Researcher: The target is a Chitinophaga protein annotated as a thiol-disulfide isomerase or thioredoxin, and the binder is a 72-residue minibinder.

Target sequence: MKRYLGILLMGVVLTNCGIKETIPDISLQMPDSTSYFNIARIPKGKPLLLIYYQPYCEACRAEWKDIAANMEKLKDVQFCLITDHPYNDMMAFYKNYNLEQYPNVMVGRDSGHVFMRRYKPNATPYNVFFDKGKRYRGGGTTVLNFHQLDSLINKL

Starting design: MISEEIRKKVEKEARKYLKDDEDYEEFVEFLKEISHLSKEKIVRNVIVYMRFVGIDDPEFKRFLKKYILGED

The predicted pose of the binder on its target:
Amino acid sequence: MKRYLGILLMGVVLTNCGIKETIPDISLQMPDSTSYFNIARIPKGKPLLLIYYQPYCEACRAEWKDIAANMEKLKDVQFCLITDHPYNDMMAFYKNYNLEQYPNVMVGRDSGHVFMRRYKPNATPYNVFFDKGKRYRGGGTTVLNFHQLDSLINKL
Amino acid sequence: MISEEIRKKVEKEARKYLKDDEDYEEFVEFLKEISHLSKEKIVRNVIVYMRFVGIDDPEFKRFLKKYILGED
């Protein structure tokens, strides 16, 4: 009798090797409005958390507030906050939380909706983890608190 | 767009900050991949990249503006 877990593991491995194993090719519109940065070119050496959010989402705001409150313990984690909402809504969030102050934080607009097509998130925030070698380590709609994030980072 | 000559100058300057050989080789490949962009976009992309490596140095930023954009 074959276990469903065994079938799922084989399916996940095949999918991860071809699609989920690397940082997606997403060109983000930067806060300066005119430049774009492709997140596939984020350098190795530190764990990366992609946070797909909506600027007015209460859970997204709560997750960010908890990260920011503990940032001194997270300086070696790279954060990339991604939204497909309009540029002005992104900038309202960016300014409200003073995101420019954090050198380990990138903020950008996915005008091409590439994140949505790649990960098909069913809720926000949607978190995607990559280790310091930029290999995929998991993702989902769980709203993270600092203890969960710290535990994940220590396993990467 | 930047010439190979300018690209090599940027690589040599970045080496002062990127001491690890693997970090440096990764930067070299990154710069090659973006060298077709406009000069302003190249400067922005390099600044973002280096910030994530932990390097946010005013001297390096001035170098980029001088040698890529032709600014003083």

How does the design sit?

Modeller: The structures and outcomes here are all model predictions, so experiments might show something different. The binder's second and third helices lie across target strands and loops. From helix 2, Glu26 meets the target's Pro43 and Lys44, Phe30 rests on its Phe37 and Arg41, and Glu33 forms a salt bridge with that arginine.

On helix 3, Arg44 pairs with target Asp32, Asn45 hydrogen-bonds to the backbone of target Tyr36, and Val48 touches target Phe37. Tyr49 and Val53 lean on target Pro43, while Arg51 and Phe52 reach the region around target Pro103 and Asn104.

Researcher: Taking this design as the baseline, what does Arg51→Met do to the binder?

Modeller: Predicted binding is much weaker, and the binder can no longer be placed reliably. Arg51 lies against target Pro103 and hydrogen-bonds to the backbone of Glu100, Tyr102 and Pro103. Methionine is long too, but its side chain donates no hydrogen bonds, which may explain the loss.

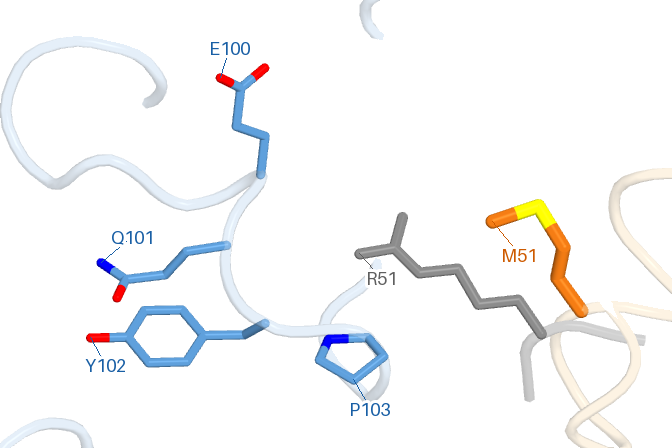
Arg51→Met near target Glu100, Tyr102 and Pro103, with the old side chain gray, the new one orange and target residues blue. Only one of the repeated predictions is pictured each time, with dashes for its possible hydrogen bonds; the description keeps to bonds found in a majority of the models.

Researcher: What about Phe52→Asn?

Modeller: It is predicted to be very harmful, leaving no trustworthy pose. Phe52 nestles among the target's Ile42, Gln78, Asn104, Val105 and Met106, with a backbone hydrogen bond to Gln78. A small polar amide probably fills this partly greasy pocket poorly.

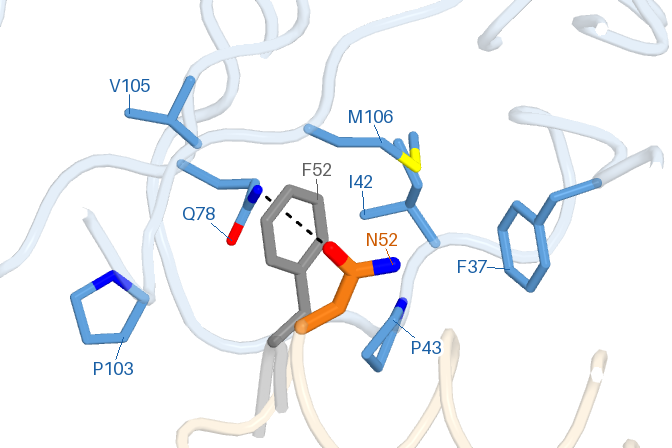
Phe52→Asn among target Ile42, Gln78, Val105 and Met106.

Researcher: And Glu26→Gln + Tyr49→Thr?

Modeller: Predicted binding falls sharply, and the placement becomes uncertain. Both original residues touch target Pro43, and Glu26 also hydrogen-bonds to the backbone of Lys44. Glutamine removes a negative charge beside that lysine and threonine removes a ring, so either could be responsible.

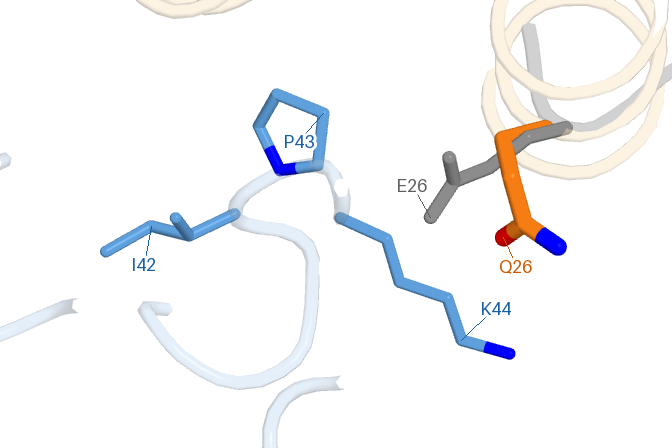
Glu26→Gln beside target Pro43 and Lys44, with the variant overlaid on the baseline pose.

Researcher: How does Glu26→Arg + Arg44→Trp + Tyr49→Phe fare?

Modeller: The combination is predicted to be very harmful, with no dependable pose. It puts a positive charge near target Lys44, gives up the salt bridge to target Asp32 and strips the hydroxyl from the binder's Tyr49. Their separate effects are unknown.

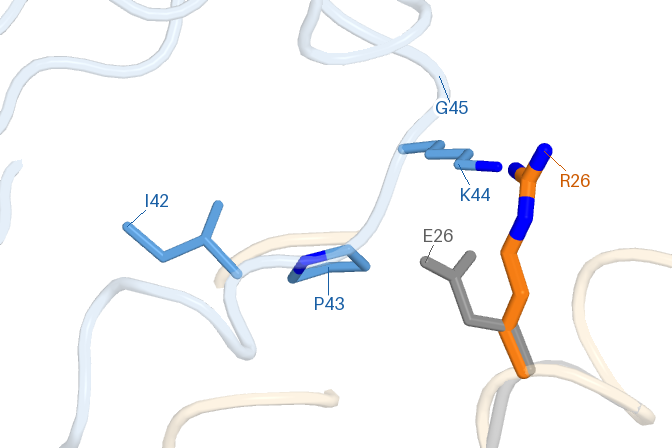
Glu26→Arg near target Pro43, Lys44 and Gly45, superimposed on the baseline pose.

Researcher: What happens with Glu26→Val + Asn45→Gly + Phe52→Ser?

Modeller: Binding is predicted to be far weaker, and no clear arrangement emerges. The edits remove side chains that meet the backbone of target Lys44 and Tyr36, along with the ring in the pocket. Glycine may also loosen helix 3.

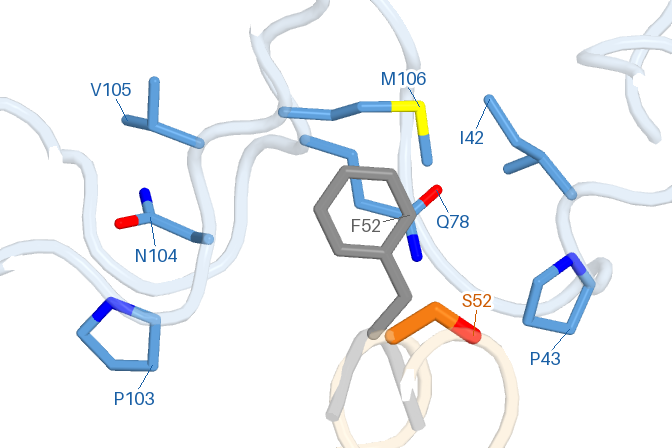
Phe52→Ser near target Ile42, Gln78 and Met106, overlaid on the baseline pose.

Researcher: And Arg51→Asp + Phe52→Asn?

Modeller: This pair is predicted to do great harm, and the binder's position is unresolved. Asn52 is already damaging alone, so aspartate's share is unclear, though it cannot donate arginine's hydrogen bonds to the target backbone.

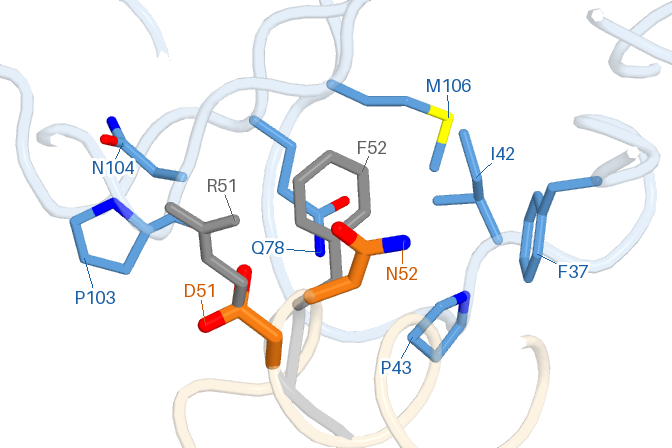
Arg51→Asp + Phe52→Asn near target Ile42, Gln78 and Pro103, superimposed on the baseline pose.

Researcher: What does Tyr49→Ile do?

Modeller: It greatly weakens predicted binding, and no pose is convincing. Tyrosine offers a broad ring to target Pro43, and aromatic rings often stack well on proline. Isoleucine is hydrophobic but short and branched, which suggests that shape and reach matter here.

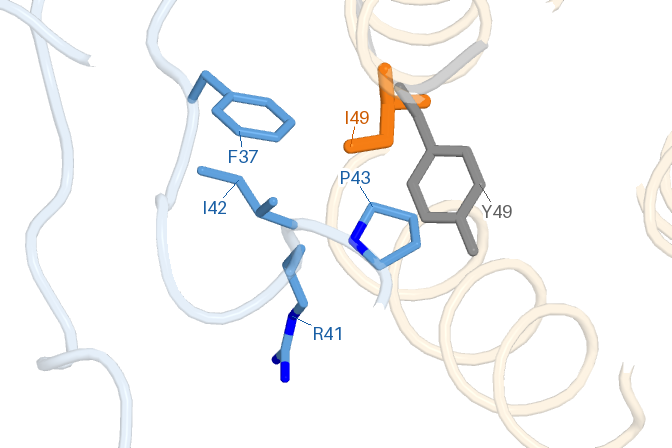
Tyr49→Ile beside target Phe37, Arg41 and Pro43.

Researcher: How about Val53→Ala?

Modeller: That edit is predicted to be helpful, and it joins the baseline. Alanine still touches target Pro43, while the binder's Arg51 loses its hydrogen bond to the backbone of target Glu100. The contacts don't explain the gain, though alanine generally suits a helix better than valine and might ease crowding.

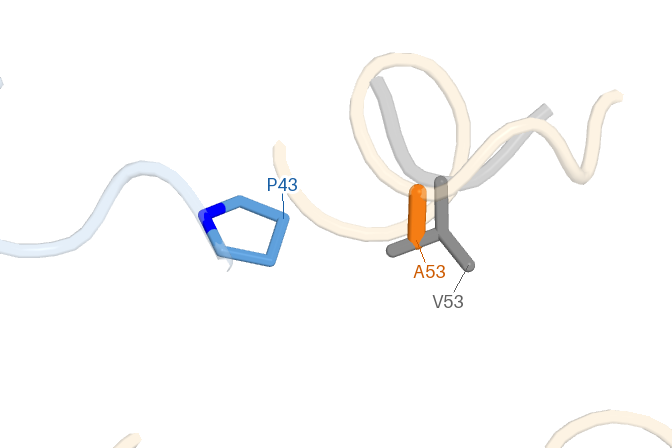
Val53→Ala next to target Pro43.

Researcher: What comes of Lys41→Glu + Tyr49→Trp in the binder?

Modeller: Predicted binding is stronger, so both edits are carried forward. Lys41 only grazes target Thr34 and Ser35, whereas glutamate settles against Ser35 and hydrogen-bonds to the backbone of Tyr36.

In the preceding baseline, Tyr49 touches target Arg41 and Pro43. Tryptophan covers Phe37 and Pro43 and hydrogen-bonds to the backbone of Arg41, presumably through its ring NH. Both edits make plausible new contacts, so neither gets sole credit.

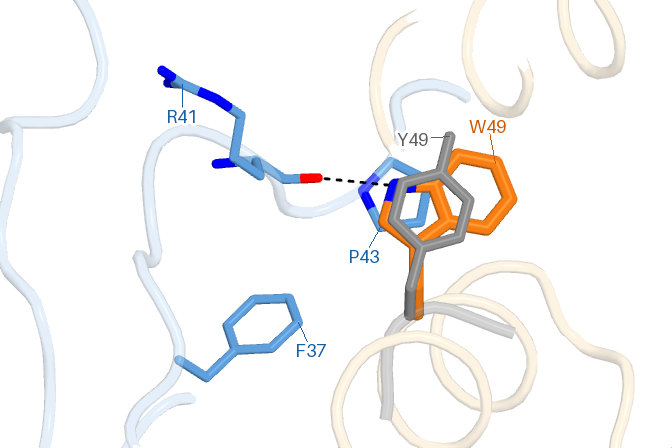
Tyr49→Trp against target Phe37, Arg41 and Pro43.

Researcher: And Tyr67→Glu?

Modeller: It is predicted to be harmless but no real help, so the baseline keeps tyrosine. This position is on helix 4, where neither residue makes lasting contact with the target.

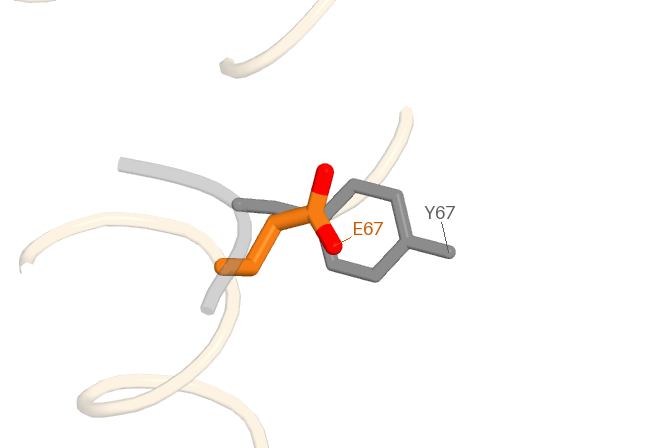
Tyr67→Glu, with no target residue near enough to show.

Researcher: What about Lys9→Leu?

Modeller: Predicted binding is about the same, and lysine stays. On helix 1, neither side chain engages the target consistently, which probably explains the indifference.

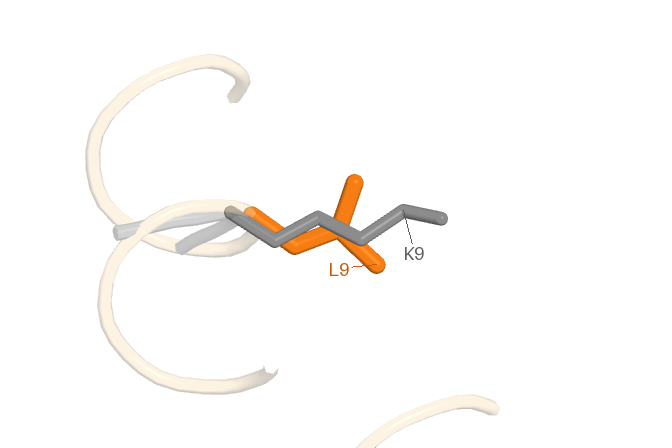
Lys9→Leu, with no target residue in range.

Researcher: How does Glu33→Leu + Phe52→Arg + Ala53→Glu turn out?

Modeller: Together they are predicted to be very harmful, and the docking becomes unreliable. Leucine cannot keep the salt bridge to target Arg41. The other edits bring charges into the pocket and up against target Pro43, where burying them would probably be costly. Any of these could contribute.

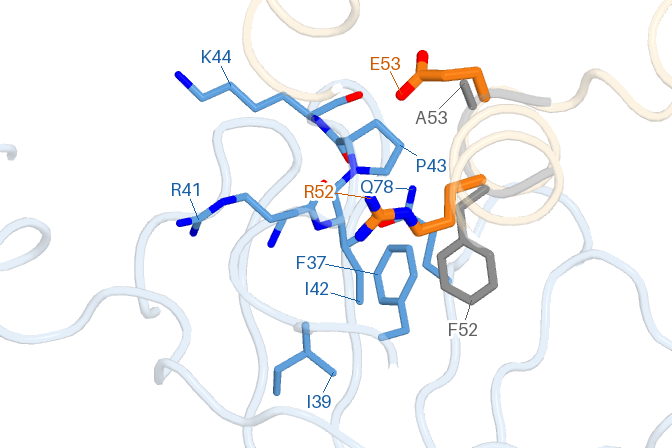
Phe52→Arg + Ala53→Glu near target Ile42, Pro43 and Gln78, overlaid on the baseline pose.

Researcher: And Val28→Leu + Phe52→Met + Asp72→Asn?

Modeller: The set is predicted to be helpful and becomes the baseline. Met52 retains phenylalanine's contacts with target Ile42, Pro43, Gln78, Asn104 and Met106, plus the backbone hydrogen bond to Gln78, but loses Val105. Its flexible, nonpolar chain may adapt well to the pocket. Positions 28 and 72 make no persistent target contact before or after, yet they could act indirectly, so the gain can't be assigned to methionine alone.

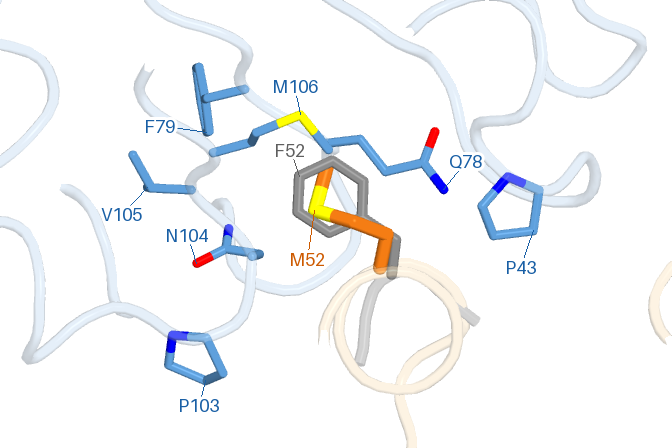
Phe52→Met among target Pro43, Gln78, Asn104 and Met106.

Researcher: What does Trp49→Val do?

Modeller: Predicted binding becomes much weaker. Valine still touches target Phe37 and Pro43, but the hydrogen bond to the backbone of target Arg41 is gone.

Other contacts shift too. The binder's Phe30, Glu41 and Met52 lose their packing against target Phe37, Ser35 and Asn104, respectively. Its Ile34 now meets target Arg41, and its Arg51 hydrogen-bonds to the backbone of target Tyr102, without making up the loss. Together with the isoleucine result, this suggests that a large ring at 49 helps seat the whole interface.

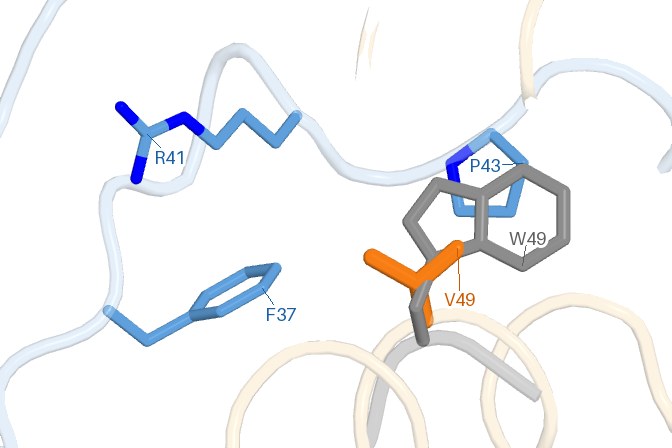
Trp49→Val beside target Phe37, Arg41 and Pro43.

Researcher: And Met52→Val?

Modeller: It is predicted to be harmful, though less severely. Valine reaches only target Pro43 and Gln78, losing Ile42, Asn104, Met106 and the backbone hydrogen bond. A new salt bridge from binder Glu26 to target Lys134 doesn't compensate. The pocket seems to need length as well as nonpolar character.

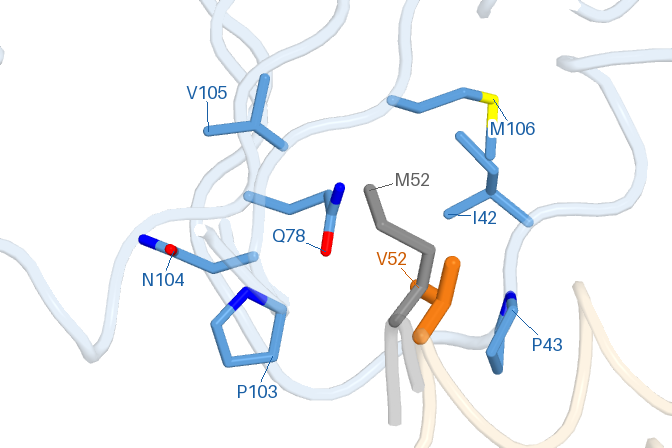
Met52→Val near target Ile42, Pro43, Gln78 and Met106.

Researcher: What about Glu41→Ala + Arg51→Tyr + Met52→Phe?

Modeller: Predicted binding drops steeply, with no credible pose. Alanine gives up glutamate's hydrogen bond to the backbone of target Tyr36. Arg51 only brushes target Pro103 in this baseline, so its contacts say little about the loss. Phenylalanine fits the pocket in earlier designs, but might be crowded beside a new tyrosine. The cause isn't isolated.

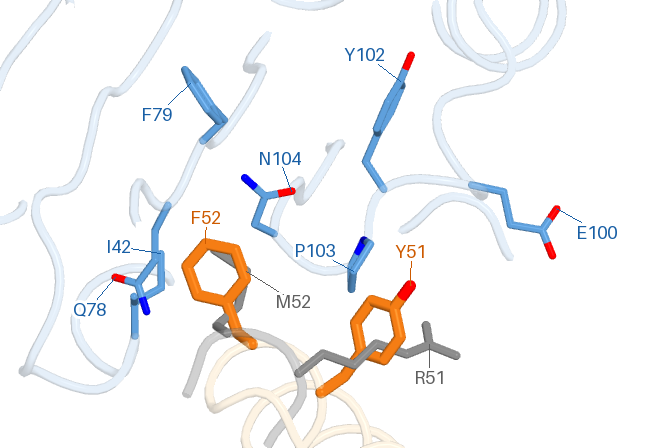
Arg51→Tyr + Met52→Phe near target Gln78, Tyr102, Pro103 and Asn104.

Researcher: Which design is best overall?

Modeller: The one carrying Val28→Leu + Lys41→Glu + Tyr49→Trp + Phe52→Met + Val53→Ala + Asp72→Asn. Its predicted binding is much stronger than the starting design's, and its interface is modelled with confidence.

Final design: MISEEIRKKVEKEARKYLKDDEDYEEFLEFLKEISHLSKEEIVRNVIVWMRMAGIDDPEFKRFLKKYILGEN

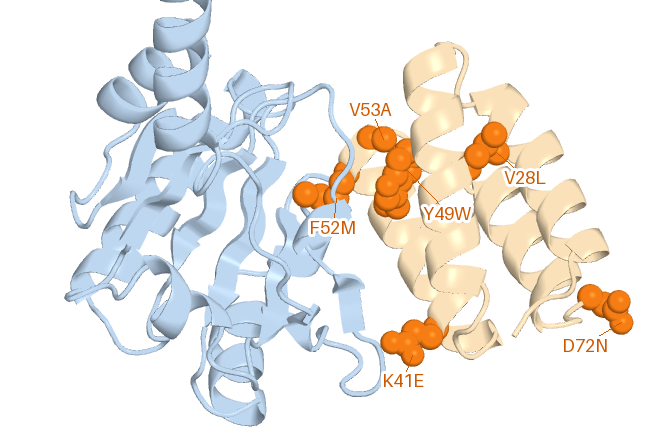
The final complex, with the target pale blue, the binder pale orange and side chains that differ from the start as orange spheres.

Researcher: So what does this target want from a binder?

Modeller: The predictions favor a large aromatic at binder position 49, with tryptophan covering target Phe37 and Pro43 and hydrogen-bonding to the nearby backbone. They favor a long or bulky nonpolar residue at 52, methionine or phenylalanine, for the pocket by target Ile42 and Met106. At 53, alanine is preferred to valine. Arginine at 51 looks worth keeping, although its contacts fade in later designs.

Around this core, the best design has binder Glu33 and Arg44 pairing with target Arg41 and Asp32, while Glu26, Glu41 and Asn45 hydrogen-bond to the target backbone. These polar residues change only in combinations, so their individual importance is less certain. Binder Phe30 and Val48 add packing on target Phe37 but are never varied.

The predictions argue against short, branched side chains at 49 or 52, a small polar residue at 52 and, more tentatively, charges at 52 or 53.